Client: The target is a tetratricopeptide repeat protein from Cryobacterium: MHEWTRLAAYARQHRGKVYFDQGNFDGALADFTAAVFLREKDGADADELDSSLLAVAVVESHIAARGLPA

The starting nanobody is: EVQLVESGGGLVQPGGSLRLSCAASGFSFSAYFMSWVRQAPGKGLEWVATISDDSDLIDYVDSVKGRFTISRDNAKKSLYLQMNSLRAEDTAVYYCAKFGYGRTARRLDYRGQGTLVTVSS

This is the structural model for those sequences.
Amino acid sequence: MHEWTRLAAYARQHRGKVYFDQGNFDGALADFTAAVFLREKDGADADELDSSLLAVAVVESHIAARGLPA
Amino acid sequence: EVQLVESGGGLVQPGGSLRLSCAASGFSFSAYFMSWVRQAPGKGLEWVATISDDSDLIDYVDSVKGRFTISRDNAKKSLYLQMNSLRAEDTAVYYCAKFGYGRTARRLDYRGQGTLVTVSS
């Protein structure tokens, strides 16, 4: 487990939550995706990875609700 | 709708270079990680490289590290792959893909026709 990778994932997860609370769903999606990406590489425990995966799914549902063409 | 249009492929000798481009439309390009994938003749799809939304996180399949450079320009909604020191094993159709995560695994959403790279003497 690489310590810098774990810290970077944590930072991205938390910034993503800030963006989400601000309604910046594009920024949140990018940050939550980064958290998943880093946690996969780091071999993070299942709870941390699942938390980031859930965050991606939730923010994607908000993006879809904006009425973007499908 | 999501559209991805690849270009820049061609015939090149071993040791040569090519630069691939992908023009994206129909989605918020800057919100997504992007990937290049490739499919050699008669083979399955192989992931090549991924780049984050802000270009800070980049990863490559081992066989191309040091030879290929992925980049993006969010203002132009474009993704690039600089391929140097090309080898015969790099011969494939290259596709641009929107990167994401599904329920259990990475999701690569590739929709373009791809661009053919042939490395041959």
């Amino acid at each position: 487990m690489h310590e810098w990778t774990r810290l970077a994932a944590y930072a991205r997860q938390h910034r993503g939550k800030v963006y989400f609370d601000q309604g910046n769903f594009d920024g949140a999606l990018a940050d939550f995706t980064a958290a998943v990406f880093l946690r996969e590489k780091d071999g993070a425990d299942a709870d941390e990875l699942d938390s980031s995966l859930l965050a991606v799914a939730v923010v994607e549902s908000h993006i879809a609700a904006r009425g973007l063409p499908a | 709708e999501v559209q991805l249009v690849e270009s820049g492929g061609g015939l090149v000798q071993p040791g040569g270079s090519l630069r691939l481009s992908c023009a994206a439309s129909g989605f918020s390009f800057s919100a997504y990680f992007m990937s290049w994938v490739r499919q050699a003749p008669g083979k399955g799809l192989e992931w090549v490289a991924t780049i984050s939304d802000d270009s800070d996180l980049i990863d490559y399949v081992d066989s191309v590290k040091g030879r290929f450079t992925i980049s993006r320009d969010n203002a132009k909604k474009s993704l690039y792959l600089q391929m140097n020191s090309l080898r015969a094993e790099d011969t494939a159709v290259y596709y641009c893909a929107k990167f994401g995560y599904g329920r259990t695994a990475r999701r690569l959403d590739y929709r373009g026709q791809g661009t053919l790279v042939t490395v041959s003497s």

Consultant: All structures and outcomes here are computed rather than measured, with each substitution judged by a score for the predicted interface.

Client: Numbering each chain sequentially, what happens with isoleucine in place of the binder's Phe33 and alanine in place of Tyr101?

Consultant: The mutant is far inferior by the score. Phe33 in CDR1 normally rests on the target's Thr33, Ala34 and Phe37. Tyr101 in CDR3 covers target Thr33, Val36 and Leu53 and hydrogen-bonds to Glu40. Removing both rings probably strips too much packing, and no reliable binding arrangement emerges.

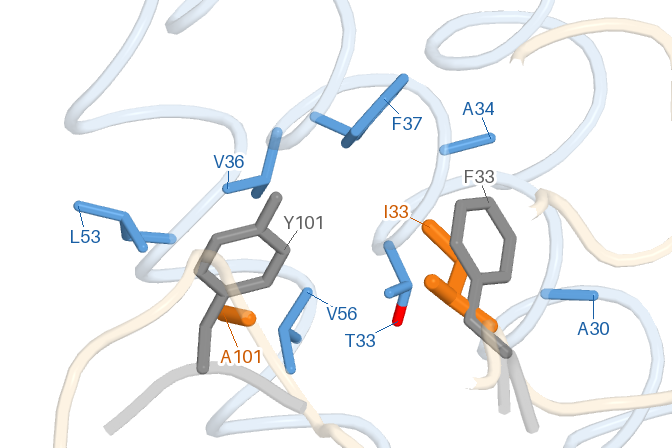
Alanine replaces Tyr101 and isoleucine replaces Phe33 (old side chains gray, new orange) near target Thr33, Val36 and Phe37 (blue). Only one of the repeated predictions is pictured each time, with dashes for its possible hydrogen bonds; the text goes by what most predictions agree on, which may be fewer bonds.

Client: What about threonine in place of Ser28?

Consultant: By the score it is inferior to the start, which remains the incumbent. This CDR1 position loses its hydrogen bond to target Asp26, and the binder's Asp53 and Asp54 lose their salt bridges to target Arg12. The added methyl may disturb how the loops sit.

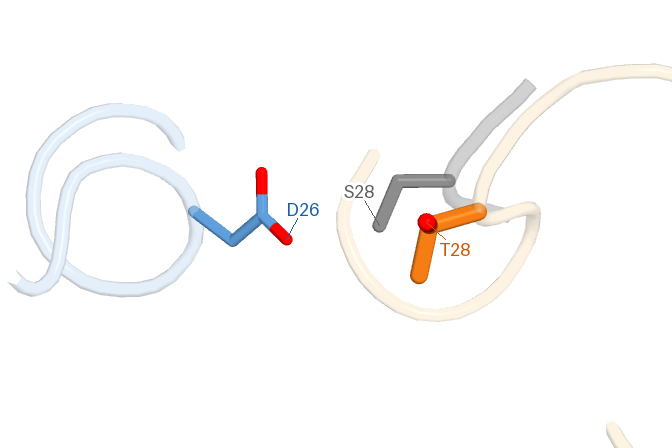
Threonine replaces Ser28 beside target Asp26.

Client: And glutamate in place of Asp59, with tyrosine in place of Arg106?

Consultant: That pair scores as inferior. Glu59 in CDR2 reaches the target's Phe37 and Lys41, but uncharged Tyr106 in CDR3 cannot keep arginine's salt bridge to target Glu40. The binder's Tyr101 also leaves Glu40, and these losses may outweigh the gain.

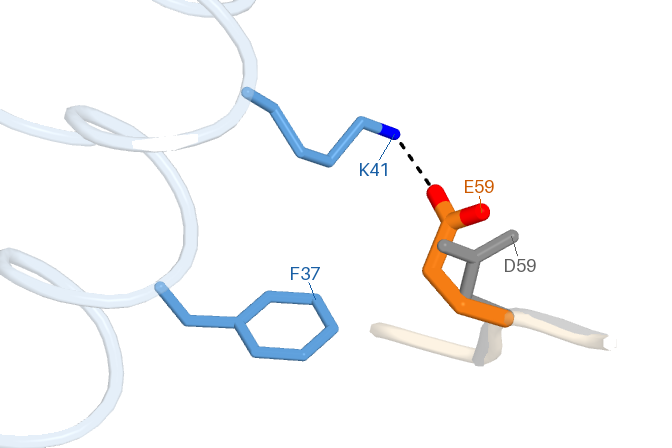
Glutamate replaces Asp59 near target Phe37 and Lys41.

Client: How does tryptophan in place of Asp53 fare, with histidine in place of Tyr101?

Consultant: It is far inferior by the score, with no dependable docking. Tryptophan puts bulk where a CDR2 acid pairs with target Arg12, while histidine offers less reach and nonpolar surface than tyrosine. Either could be responsible.

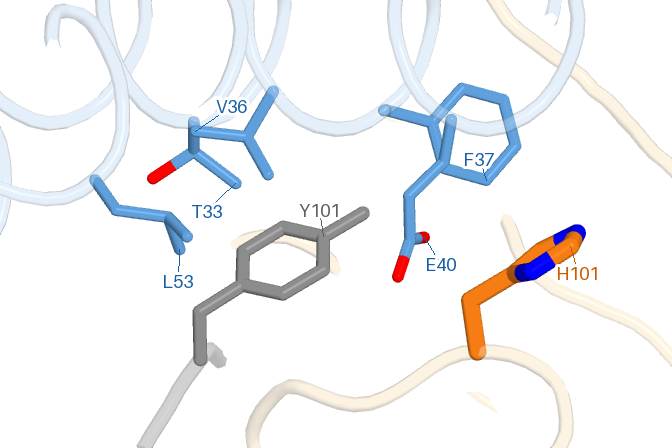
Histidine replaces Tyr101, overlaid on the earlier design's pose near target Thr33, Val36 and Glu40.

Client: What of tyrosine in place of Gly102 and phenylalanine in place of Leu108?

Consultant: Superior by the score, this mutant becomes the incumbent. Gly102 only grazes target Leu53, and neither new CDR3 ring holds a steady target contact, so contacts do not explain the gain. An effect on loop shape is possible.

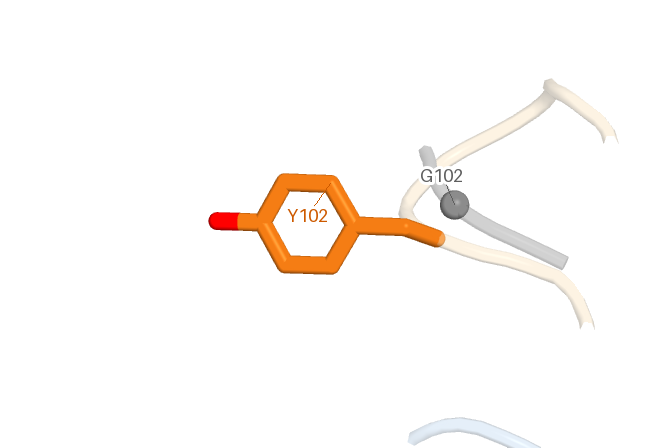
Tyrosine replaces Gly102, with no target residue near enough to draw.

Client: Suppose we have threonine in place of Leu57 and serine in place of Arg106?

Consultant: The score rates that inferior. Leu57 in CDR2 covers the target's nonpolar Ala34, Phe37 and Leu38, whereas the smaller, polar threonine meets Leu38 and Lys41. Serine forfeits the bridge to target Glu40. The binder also shifts, and CDR1 loses its contacts with target Asp26.

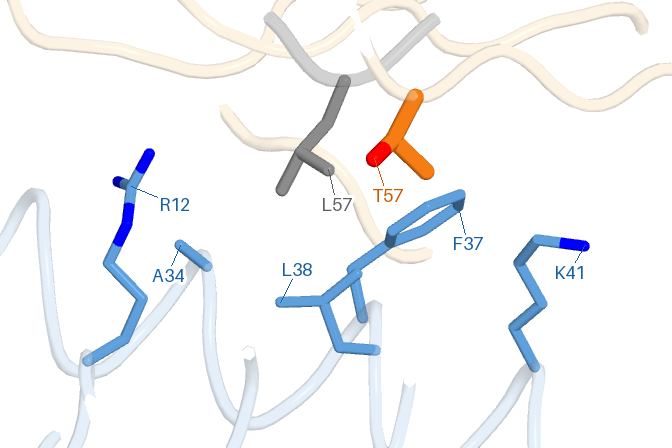
Threonine replaces Leu57 near target Ala34, Phe37, Leu38 and Lys41.

Client: And methionine in place of Leu57, with isoleucine in place of Tyr101?

Consultant: This one is far inferior by the score, and its placement is uncertain. Both newcomers are hydrophobic, but isoleucine lacks tyrosine's ring and its hydroxyl for target Glu40. That is a plausible cause, though methionine may contribute.

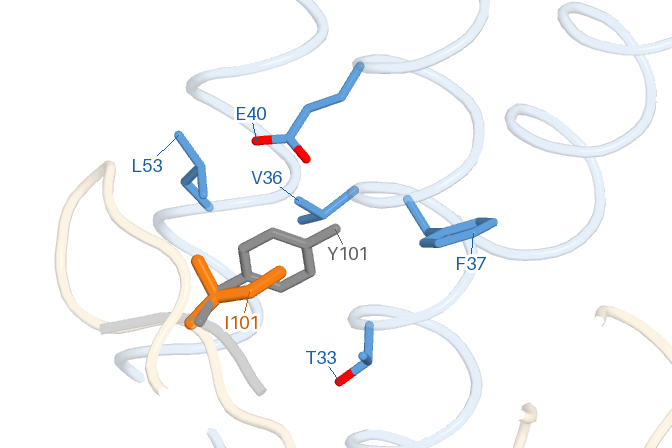
Isoleucine replaces Tyr101 near target Thr33, Val36, Glu40 and Leu53.

Client: What follows from tyrosine in place of Phe99 and glutamate in place of Arg106?

Consultant: A far inferior score. In CDR3, Phe99 lies against the target's Thr33 and Phe37, and tyrosine trades the Phe37 contact for a hydrogen bond to target Glu40. Glu106 loses the salt bridge to that same acid and may repel it. Both bridges to target Arg12 disappear too.

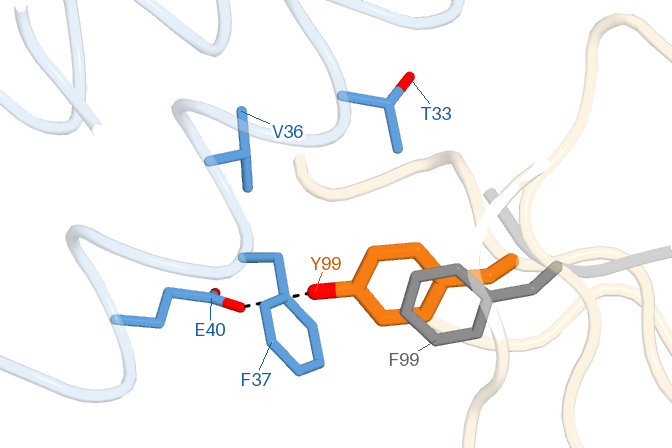
Tyrosine replaces Phe99 near target Thr33, Phe37 and Glu40.

Client: What if glutamate in place of Arg106 comes with leucine in place of Phe33?

Consultant: Again the mutant is far inferior by the score, this time without a trustworthy pose. Reversing the charge facing target Glu40 and removing a ring beside target Phe37 could both hurt.

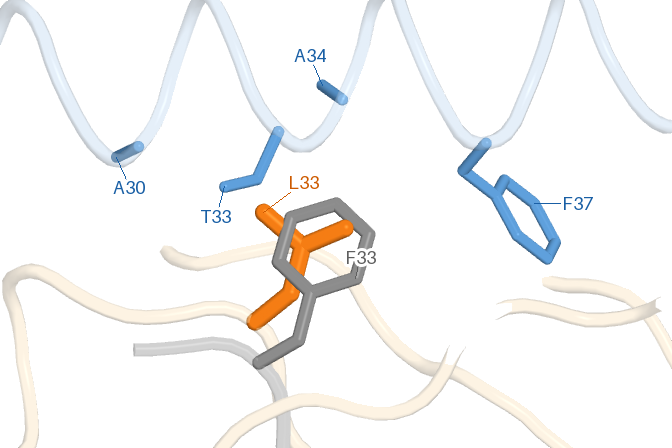
Leucine replaces Phe33 near target Thr33, Ala34 and Phe37.

Client: How about glutamate in place of Asp59 alone?

Consultant: It is superior by the score and joins the incumbent. Aspartate scarcely reaches target Phe37, but glutamate, one methylene longer, settles against it, and so does the binder's Arg106. This suggests that tyrosine at 106 is the liability in the earlier pairing.

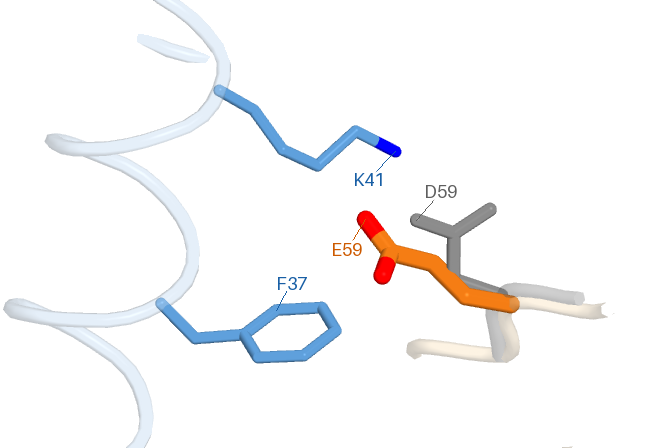
Glutamate replaces Asp59 beside target Phe37 and Lys41.

Client: Then aspartate in place of Glu59, with serine in place of Tyr102?

Consultant: Against the incumbent, that is far inferior by the score. Binder positions 59 and 106 both lose their packing against target Phe37, which probably explains some of the drop. Neither tyrosine nor serine at 102 steadily touches the target, so that substitution's share is unclear.

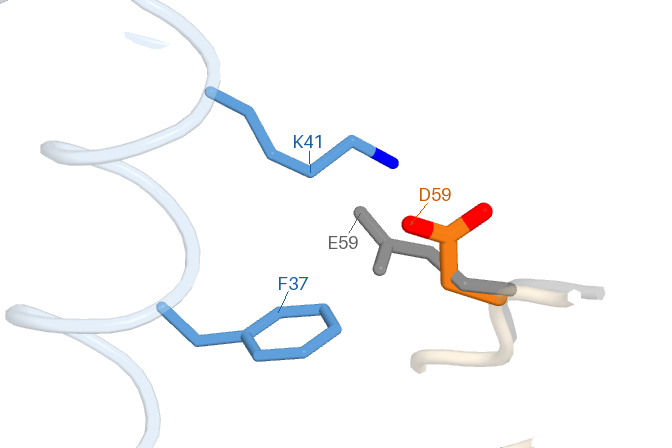
Aspartate replaces Glu59 near target Phe37 and Lys41.

Client: What about tyrosine in place of Ser52 and methionine in place of Arg106?

Consultant: By the score they are far inferior, and the binder finds no convincing position. Ser52 in CDR2 just brushes target Arg12, where a large ring may not fit. Methionine keeps much of arginine's length but has no charge for target Glu40.

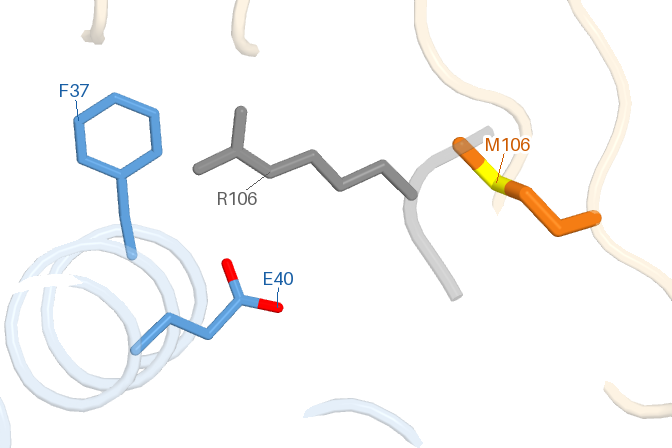
Methionine replaces Arg106, overlaid on the earlier design's pose near target Phe37 and Glu40.

Client: And tyrosine in place of Phe33?

Consultant: One added hydroxyl makes the mutant far inferior by the score. The ring keeps its partners and even hydrogen-bonds to the backbone of target Ala34. However, the binder's Asp53 and Asp54 give up target Arg12 to binder Asp56, and Arg106 comes off target Phe37. Accommodating a polar group here seems to unsettle other contacts.

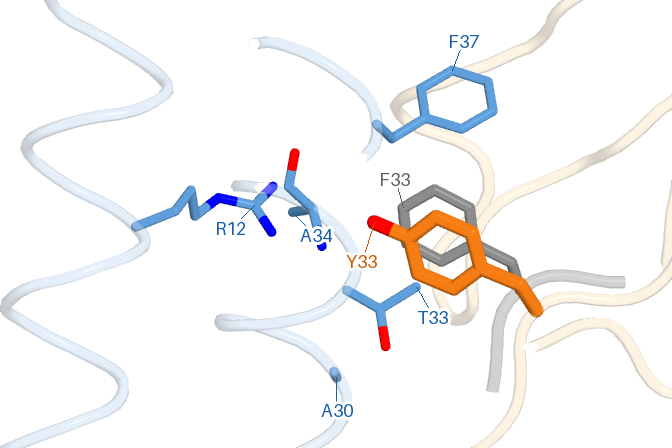
Tyrosine replaces Phe33, shown with target Arg12, Thr33, Ala34 and Phe37.

Client: How do leucine in place of Ser30 and serine in place of Thr104 fare?

Consultant: Together they are superior by the score, and both enter the incumbent. Leu30 in CDR1 only skims target Ala30, as serine does, and Ser104 in CDR3 loosens contact with target Leu53. The benefit may be indirect: binder Ser28 now nestles against target Asp26, and binder Ala31 forms a hydrogen bond with target Ala30, backbone to backbone.

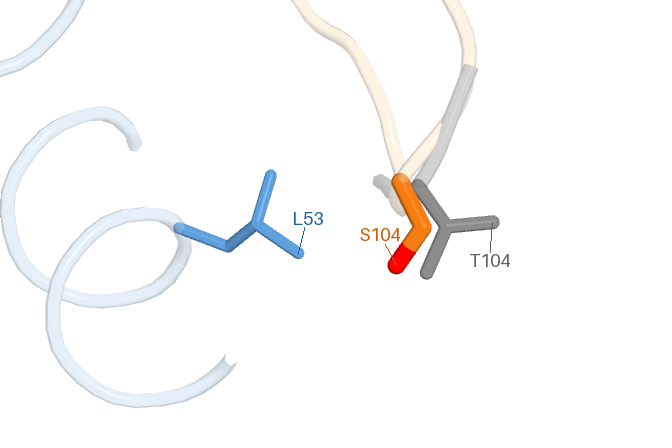
Serine replaces Thr104 near target Leu53.

Client: What does glycine in place of Asp54 do?

Consultant: The score is about level, so the incumbent stays. This position's bridge to target Arg12 vanishes, but the binder's Asp53 keeps its own and Asp56 adds one, which probably compensates.

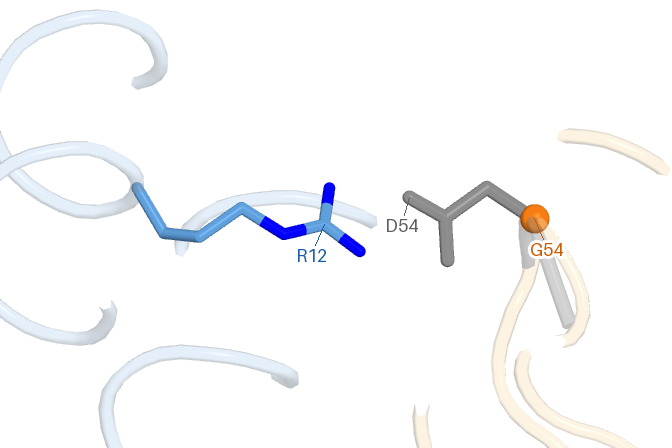
Glycine replaces Asp54 near target Arg12.

Client: And glutamate in place of Asp53?

Consultant: It roughly ties with the incumbent and is not kept. The longer acid still bridges target Arg12, touches Ala30 and sits near the like charge of target Asp31. Binder Asp56 gains a bridge to Arg12 while the two newly gained CDR1 contacts go, perhaps cancelling out.

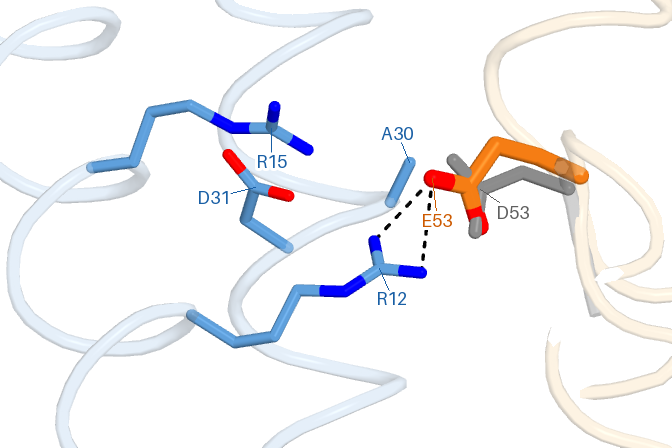
Glutamate replaces Asp53 near target Arg12, Arg15, Ala30 and Asp31.

Client: Which design is best overall?

Consultant: The incumbent carrying Leu30, Glu59, Tyr102, Ser104 and Phe108. It is far superior to the start by the score, and its interface is confidently predicted: EVQLVESGGGLVQPGGSLRLSCAASGFSFLAYFMSWVRQAPGKGLEWVATISDDSDLIEYVDSVKGRFTISRDNAKKSLYLQMNSLRAEDTAVYYCAKFGYYRSARRFDYRGQGTLVTVSS

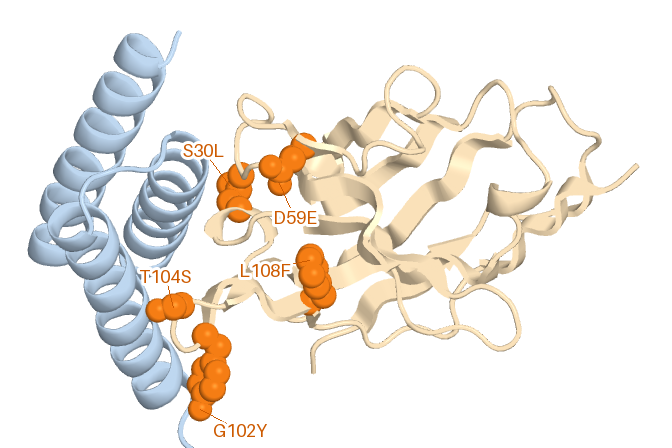
The final complex shows the target in pale blue, the binder in pale orange and the substituted side chains as orange spheres.

Client: So what does this target want from a binder?

Consultant: The predictions favor nonpolar cover for the helical surface around the target's Thr33, Ala34 and Phe37, supplied by the binder's Phe33, Leu57, Phe99 and Tyr101. Glutamate at 59 extends that cover better than aspartate. They also favor polar anchors: Arg106 and the Tyr101 hydroxyl for target Glu40, a CDR2 acid at 53 with a second nearby for target Arg12, and serine at 28 for target Asp26.

They disfavor tyrosine at binder position 33 and threonine at 28, each tested alone. Every mutant replacing Leu57, Phe99, Tyr101 or Arg106 is also inferior, though always with a second substitution present. The predictions therefore support keeping that core and exploring its edges, where even residues with little target contact may help.